The target, a MarR family DNA-binding transcriptional regulator from Rhizobiaceae: MLVAMSSDDDEKTGPSAFARIGAAMGRMRIMTGRRYIGRLAISRVGAGLELSHLDVLSLVRRLGLEQEVTVGAVAEQLRIDHSRASRIVTDLVKRGVVRRAASQEDGRRTIVTLTEDGMQLLARVNGVKEEVLAKVLGDWSQEDMAAFATLYTRFIEGLEAQARDFDAENAGK

The starting design, a 73-residue minibinder: SLTEEQIERARRLLAVLKSIKPEFLSDPEAKRIRRELIREAKAMLKNGDASDETWRKLAKAVRTLVDSHDIFD

Co-folded model of the target and the binder:
Amino acid sequence: MLVAMSSDDDEKTGPSAFARIGAAMGRMRIMTGRRYIGRLAISRVGAGLELSHLDVLSLVRRLGLEQEVTVGAVAEQLRIDHSRASRIVTDLVKRGVVRRAASQEDGRRTIVTLTEDGMQLLARVNGVKEEVLAKVLGDWSQEDMAAFATLYTRFIEGLEAQARDFDAENAGK
Amino acid sequence: SLTEEQIERARRLLAVLKSIKPEFLSDPEAKRIRRELIREAKAMLKNGDASDETWRKLAKAVRTLVDSHDIFD
């Protein structure tokens, strides 16, 4: 611990708001990368679920809003090979939360959809996630929550704009 | 009249909406939007009016509701 002592003046000049935002971003990346909220939801819902099961179930529900869903589409979106996606889907079918069906658009194609049990499972998982967030925010004033929602949304939109600018600068190459 | 494909697409939207429990929607506006979207999906099925434009607007609104409800981990 070569730097256990701080400067006598550092208390008045502590980390800038800019530095605190950067540090918070780093800590958030670690939290989301470890999937703590998802892991907690699995633990409370049970049934031997894994994060890969939740990812496939959520994806099938989300994609299925606008189109029929194939195992190939699942593999593409999750960036895993088709055989792994097929194994996960097969396991979910055995668990009764997903079913295979013939495409209405092309009867020769096989699609995947959630069963009623699959929809209920996702609802329970989402309920646990909401309870966790509600506890984190539970003692916040309405004023602070509204301010955070506004400022956090503005910050994310700024990051998205920078990402678009980067992509536009590289599209001409 | 609705084709088999149009019926199935509308039923999927309705099933997703019904799977979202109102008690898990913390925002009162989201609860109101959910009720309105359910009403619209049911009307599509009963009245047989499912133009592509109407269906796409409804599907986009359902997706927006799902995305705002689904807490990313």
């Amino acid at each position: 611990m070569l730097v256990a002592m701080s400067s006598d003046d550092d208390e008045k000049t502590g980390p800038s708001a800019f530095a605190r935002i950067g540090a918070a971003m780093g800590r958030m990346r670690i939290m989301t990368g470890r999937r703590y909220i998802g892991r907690l939801a699995i633990s409370r819902v049970g049934a031997g679920l894994e994060l890969s099961h939740l990812d496939v179930l959520s994806l099938v529900r989300r994609l299925g809003l606008e189109q029929e869903v194939t195992v190939g589409a699942v593999a593409e979106q999750l960036r895993i090979d088709h055989s792994r996606a097929s194994r996960i889907v097969t396991d979910l079918v055995k668990r009764g939360v997903v079913r295979r069906a013939a495409s209405q658009e092309d009867g020769r194609r096989t699609i995947v959809t959630l069963t009623e049990d699959g929809m209920q499972l996702l609802a329970r998982v989402n309920g646990v996630k909401e309870e966790v967030l509600a506890k984190v925010l539970g003692d916040w004033s309405q004023e602070d929550m509204a301010a955070f929602a506004t400022l956090y949304t503005r910050f994310i939109e700024g990051l998205e704009a920078q990402a678009r600018d980067f992509d536009a600068e590289n599209a001409g190459k | 009249s609705l084709t088999e494909e149009q019926i199935e697409r509308a039923r999927r939207l309705l099933a997703v909406l019904k799977s979202i429990k109102p008690e898990f929607l913390s925002d009162p506006e989201a609860k109101r939007i959910r009720r309105e979207l359910i009403r619209e999906a049911k009307a599509m099925l009963k009245n047989g009016d499912a133009s592509d434009e109407t269906w796409r607007k409804l599907a986009k609104a359902v997706r927006t509701l799902v995305d705002s409800h689904d807490i990313f981990d």

The site was mostly helical, taking in the target's Thr32 to Gly38, Ser58 to Gln67 and Met119 to Ala134, where hydrophobic and charged side chains lay intermixed. All structures and outcomes here were computed, and none was measured in an assay. Each variant was compared with its parent, the best design up to that point.

## Variant 1

Once arginine 63 was changed to alanine, the predicted interaction was severely undermined. From the binder's third helix, arginine had rested against target Leu65 and formed a salt bridge with Glu66, despite the like charge of Arg62 nearby. Alanine's lack of reach and charge may explain why no reliable complex emerged.

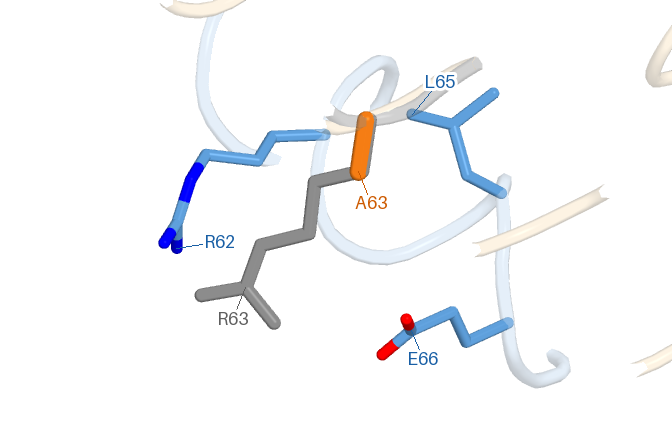
Arginine 63 (gray) to alanine (orange), overlaid on the parent's pose, with target Arg62, Leu65 and Glu66 in blue. Only one of the repeated predictions is pictured each time, with dashes for its possible hydrogen bonds; some don't hold up in repeat predictions, and the text doesn't count them.

## Variant 2

All told, the aspartate 73 to glycine variant was predicted to bind far more strongly, and it became the parent. The binder's last residue traded a salt bridge with target Arg35 for a backbone hydrogen bond, and bonded backbone to backbone with target Gly38. Glycine's flexibility probably let the tail settle more comfortably.

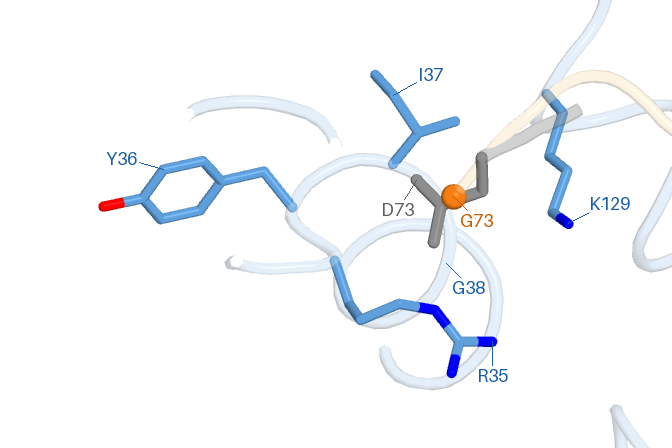
Aspartate 73 to glycine, with target Arg35 and Gly38.

## Variant 3

Serine 19 to lysine was predicted to be highly detrimental. Serine, in the binder's first helix, had sat against target Met119, whereas the variant could not be placed with confidence. A long, charged side chain may not have fitted there.

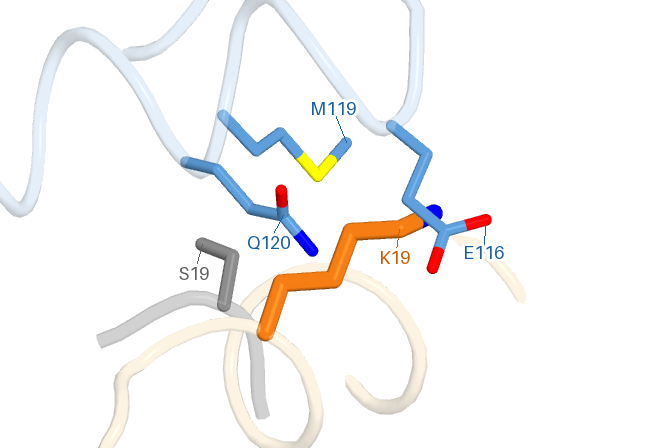
Serine 19 to lysine, with target Met119 and Gln120.

## Variant 4

Against the parent, phenylalanine 72 to tyrosine likely lost on predicted binding. This ring in the binder's tail shifted from target Thr32 to Arg35, and binder Ala15 left target Met119. The added hydroxyl perhaps favored a poorer ring position.

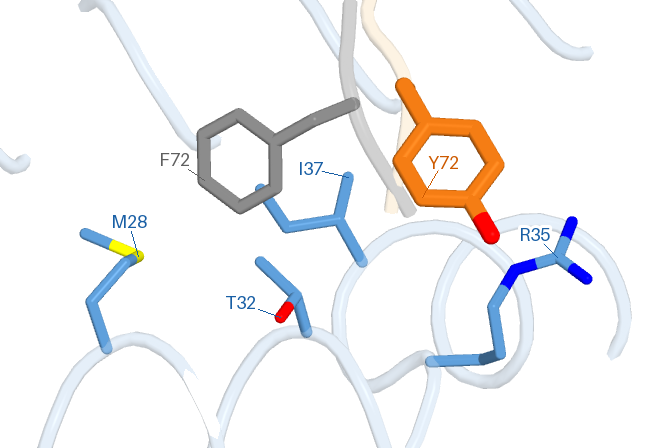
Phenylalanine 72 to tyrosine, with target Thr32 and Arg35.

## Variant 5

With leucine 25 to methionine, serine 26 to proline, arginine 63 to glutamate and phenylalanine 72 to valine, the modelled interaction was badly undermined. No dependable pose resulted. Glutamate may have repelled target Glu66, and proline may have disrupted the backbone hydrogen bond to target Glu130, but neither was tested alone.

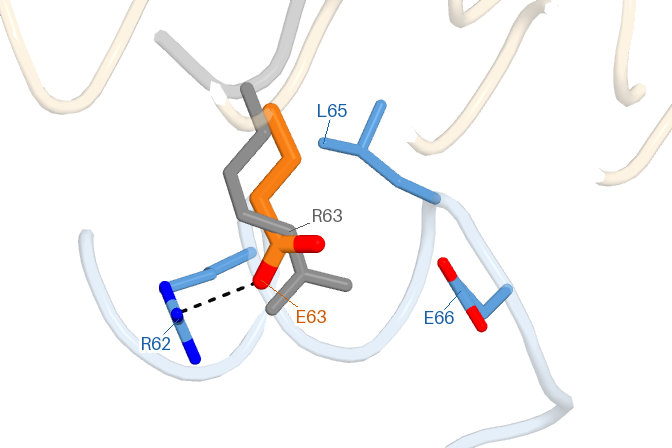
Arginine 63 to glutamate, with target Arg62, Leu65 and Glu66.

## Variant 6

The leucine 25 to tyrosine variant was expected to bind far more weakly. Both residues only grazed target Glu130 from a binder loop, so local contacts did not explain the result. Farther away, binder Val66 and His69 stopped packing against target Leu65 and Glu130, respectively.

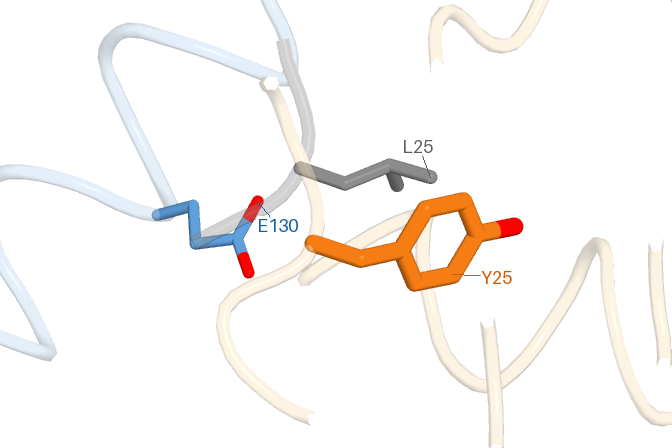
Leucine 25 to tyrosine, with target Glu130.

## Variant 7

Applied to this binder, histidine 69 to glutamine was predicted to be very harmful. At the end of the third helix, histidine had lain against target Asn126 and Glu130, hydrogen-bonding to the latter. Glutamine hardly reached either, suggesting that polarity could not replace the compact ring.

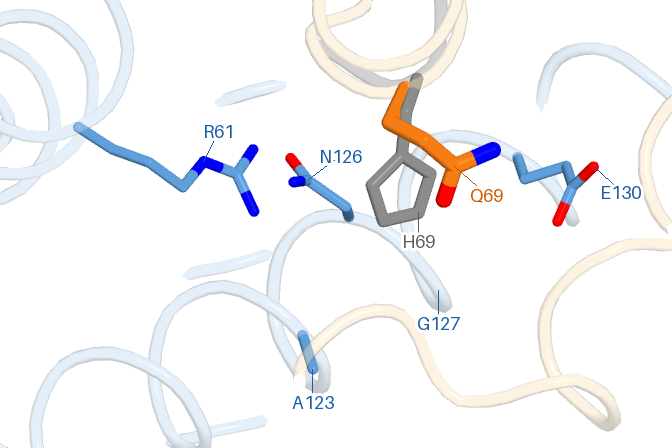
Histidine 69 to glutamine, with target Asn126 and Glu130.

## Variant 8

Together, leucine 25 to isoleucine, aspartate 67 to glutamate, isoleucine 71 to proline and phenylalanine 72 to glycine likely lost heavily on computed binding. Binder position 67 gave up its salt bridge with target Arg62, and position 72 its contact with target Thr32. Proline, which has no amide hydrogen, kept the packing at position 71 but not the backbone hydrogen bond to target Lys129. Any of these could have contributed.

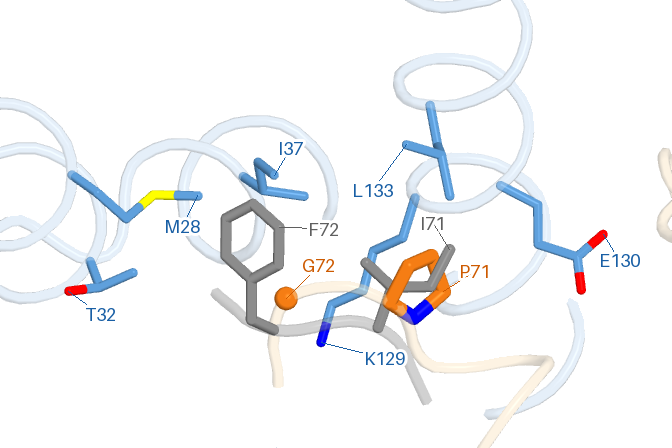
Isoleucine 71 to proline and phenylalanine 72 to glycine, with target Thr32, Lys129 and Leu133.

## Variant 9

Once leucine 13 to phenylalanine, serine 19 to alanine, phenylalanine 24 to tyrosine and serine 26 to alanine were introduced, the predicted interaction was greatly strengthened. This variant became the parent.

In the binder's first helix, Phe13 stayed on target Leu65, while Ala19 touched target Gln120 as well as Met119. In the following loop, Tyr24 reached target Gly127 in addition to Ala123 and Arg124, and Ala26 kept the backbone hydrogen bond to target Glu130. Binder Arg9 also gained a hydrogen bond to the target's Leu65 backbone, although binder Val16 and Arg63 left that leucine. A snugger overall fit seemed plausible, but no single substitution could be credited.

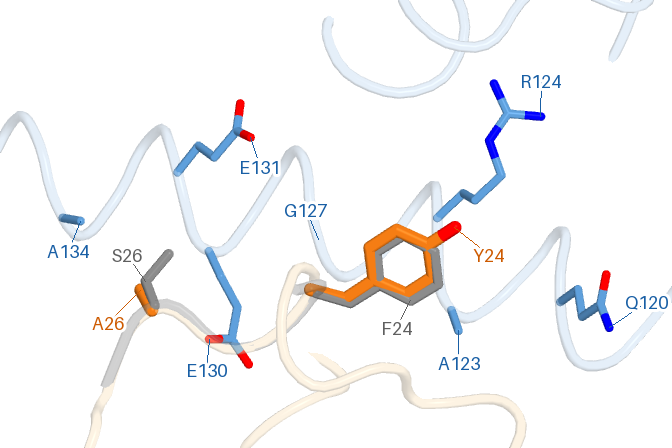
Phenylalanine 24 to tyrosine and serine 26 to alanine, with target Ala123, Arg124, Gly127 and Glu130.

## Variant 10

All told, the isoleucine 71 to aspartate variant was computed to bind much more weakly. Isoleucine had nestled against target Lys129, Glu130 and Leu133, its backbone bonded to Lys129. Aspartate held none of them, presumably because a short carboxylate suited neither the hydrophobic leucine nor the acidic glutamate.

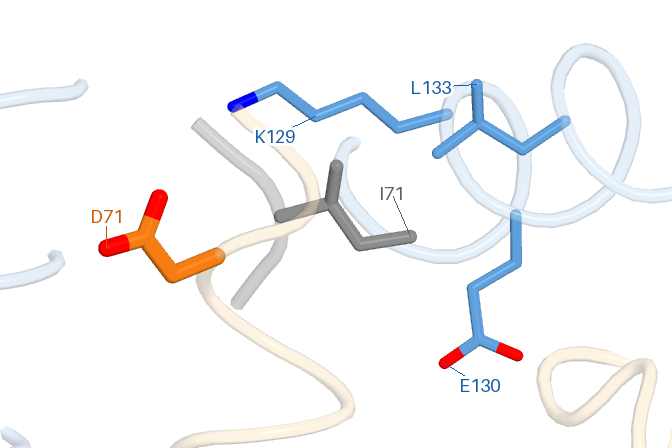
Isoleucine 71 to aspartate, with target Lys129, Glu130 and Leu133.

## Variant 11

Combining alanine 15 to glycine, alanine 26 to serine, histidine 69 to glutamine and phenylalanine 72 to glycine was predicted to be strongly detrimental. The glycines lost packing against target Met119 and Arg35, respectively. Binder Ser26 hydrogen-bonded to target Glu130, but position 69 no longer did. New salt bridges to target Arg62 and Lys129 apparently could not compensate.

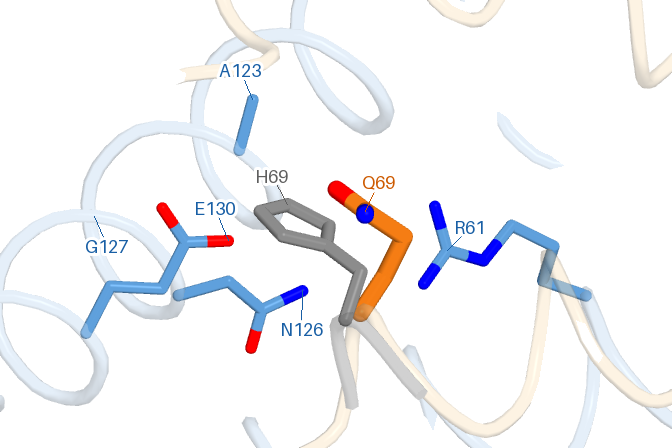
Histidine 69 to glutamine, with target Asn126 and Glu130.

## Variant 12

Against the parent, alanine 19 to phenylalanine, tyrosine 24 to tryptophan, arginine 63 to glycine and aspartate 67 to asparagine likely lost by a wide margin on predicted binding. The pose was uncertain. Bulkier rings might have crowded the target helix around Gln120 and Ala123, while glycine offered no charge to target Glu66.

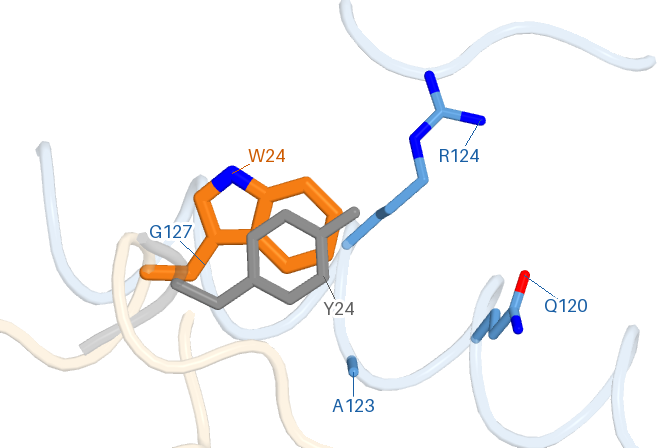
Tyrosine 24 to tryptophan, overlaid on the parent's pose, with target Ala123, Arg124 and Gly127.

## Variant 13

Once histidine 69 was changed to tyrosine, the computed interaction was sharply undermined. Tyrosine still lay against target Asn126 and Glu130, but hydrogen-bonded to the Ala123 backbone instead of Glu130. Binder Ala19, Ala26 and Val66 each lost some packing, as though the longer ring had shifted the binder.

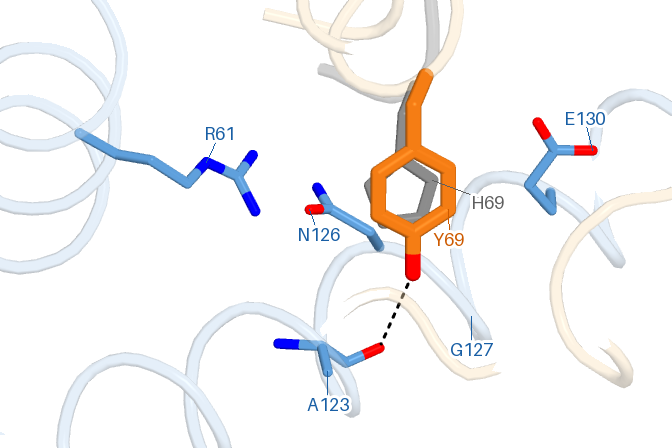
Histidine 69 to tyrosine, with target Ala123, Asn126 and Glu130.

## Variant 14

The variant carrying arginine 9 to methionine, arginine 12 to lysine, aspartate 70 to phenylalanine and isoleucine 71 to valine was predicted to bind far more weakly. It gave no convincing complex. The arginines had engaged target Gly64, Leu65 and Glu66, while the aspartate had hydrogen-bonded to target Ser58 and Asn126 and paired with Arg61. Disrupting this polar network was a plausible cause.

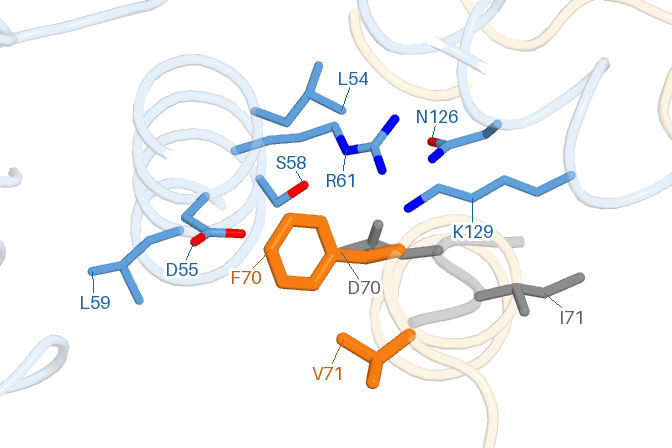
Aspartate 70 to phenylalanine and isoleucine 71 to valine, overlaid on the parent's pose, with target Ser58, Arg61, Asn126 and Lys129.

## Variant 15

Leucine 25 to arginine was predicted to be very damaging. Leucine had merely brushed target Glu130, and arginine made no lasting contact. Its binder neighbor Tyr24 came away from target Ala123 and Arg124, hinting that leucine helped to shape the loop.

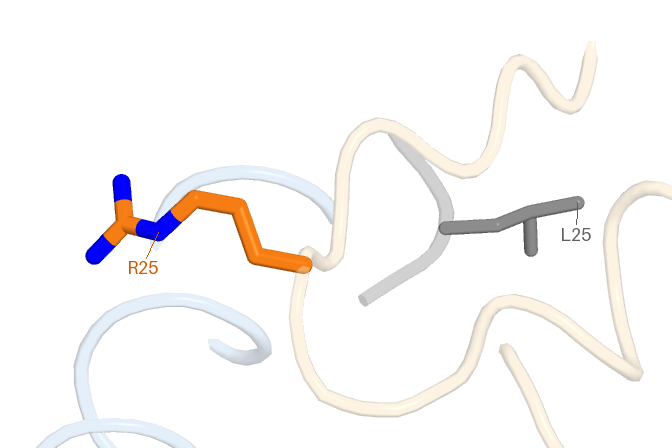
Leucine 25 to arginine, with the parent overlaid on the new pose and no target residue near enough to draw.

## Variant 16

Together, phenylalanine 13 to histidine, alanine 19 to serine, tyrosine 24 to phenylalanine and arginine 63 to glutamine likely fell far behind the parent on modelled binding. Histidine added a hydrogen bond to target Glu66, but glutamine lost the salt bridge to it. The two reversions gave up target Gln120 and Gly127. Their separate effects remained unresolved.

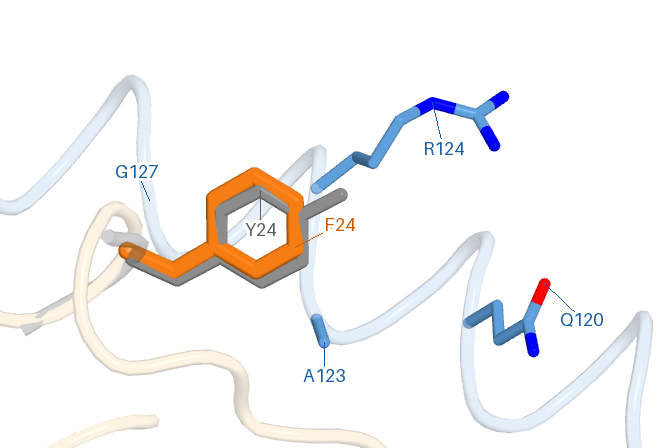
Tyrosine 24 to phenylalanine, with target Ala123, Arg124 and Gly127.

## Variant 17

With glutamate 8 to tryptophan, leucine 25 to isoleucine, aspartate 70 to serine and isoleucine 71 to alanine, the predicted interaction was undermined. Tryptophan found new packing against target Gln67 and Glu68. Losses in the binder's tail may have outweighed this: serine made only a hydrogen bond to target Arg61, and alanine had no stable contact.

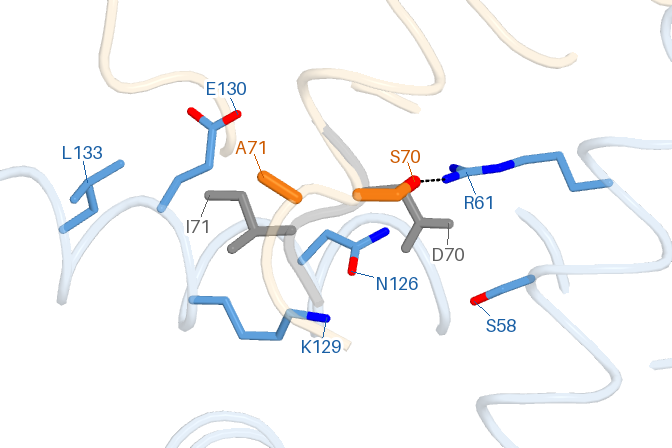
Aspartate 70 to serine and isoleucine 71 to alanine, with target Ser58, Arg61, Lys129 and Leu133.

## What the predictions favored

The best design was variant 9, which also carried Gly73 from variant 2. It had a confidently modelled interface and was predicted to bind far better than the start.

Its sequence: SLTEEQIERARRFLAVLKAIKPEYLADPEAKRIRRELIREAKAMLKNGDASDETWRKLAKAVRTLVDSHDIFG

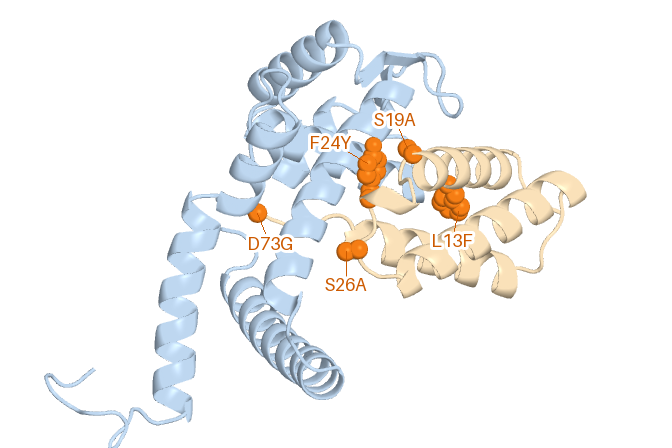
The final complex, with the target pale blue, the binder pale orange and side chains that differ from the start as orange spheres.

Near the binder's C terminus, the predictions favored histidine at 69 for target Glu130, hydrophobic isoleucine at 71 for target Lys129 and Leu133, phenylalanine at 72, and glycine at 73 for backbone bonds to target Arg35 and Gly38. They also favored arginine at 63, opposite target Glu66, and leucine at 25 despite its scant contact.

Combined substitutions gave less direct support to arginines at binder positions 9 and 12 and phenylalanine at 13 around target Leu65, small residues at 15 and 19 against target Met119, tyrosine at 24 over target Gly127, alanine at 26 beside target Glu130, and aspartate at 70 facing target Arg61. In the binder, the predictions argued against long side chains at 19, larger residues at 25 or 69, losing the positive charge at 63, and an acid at 71.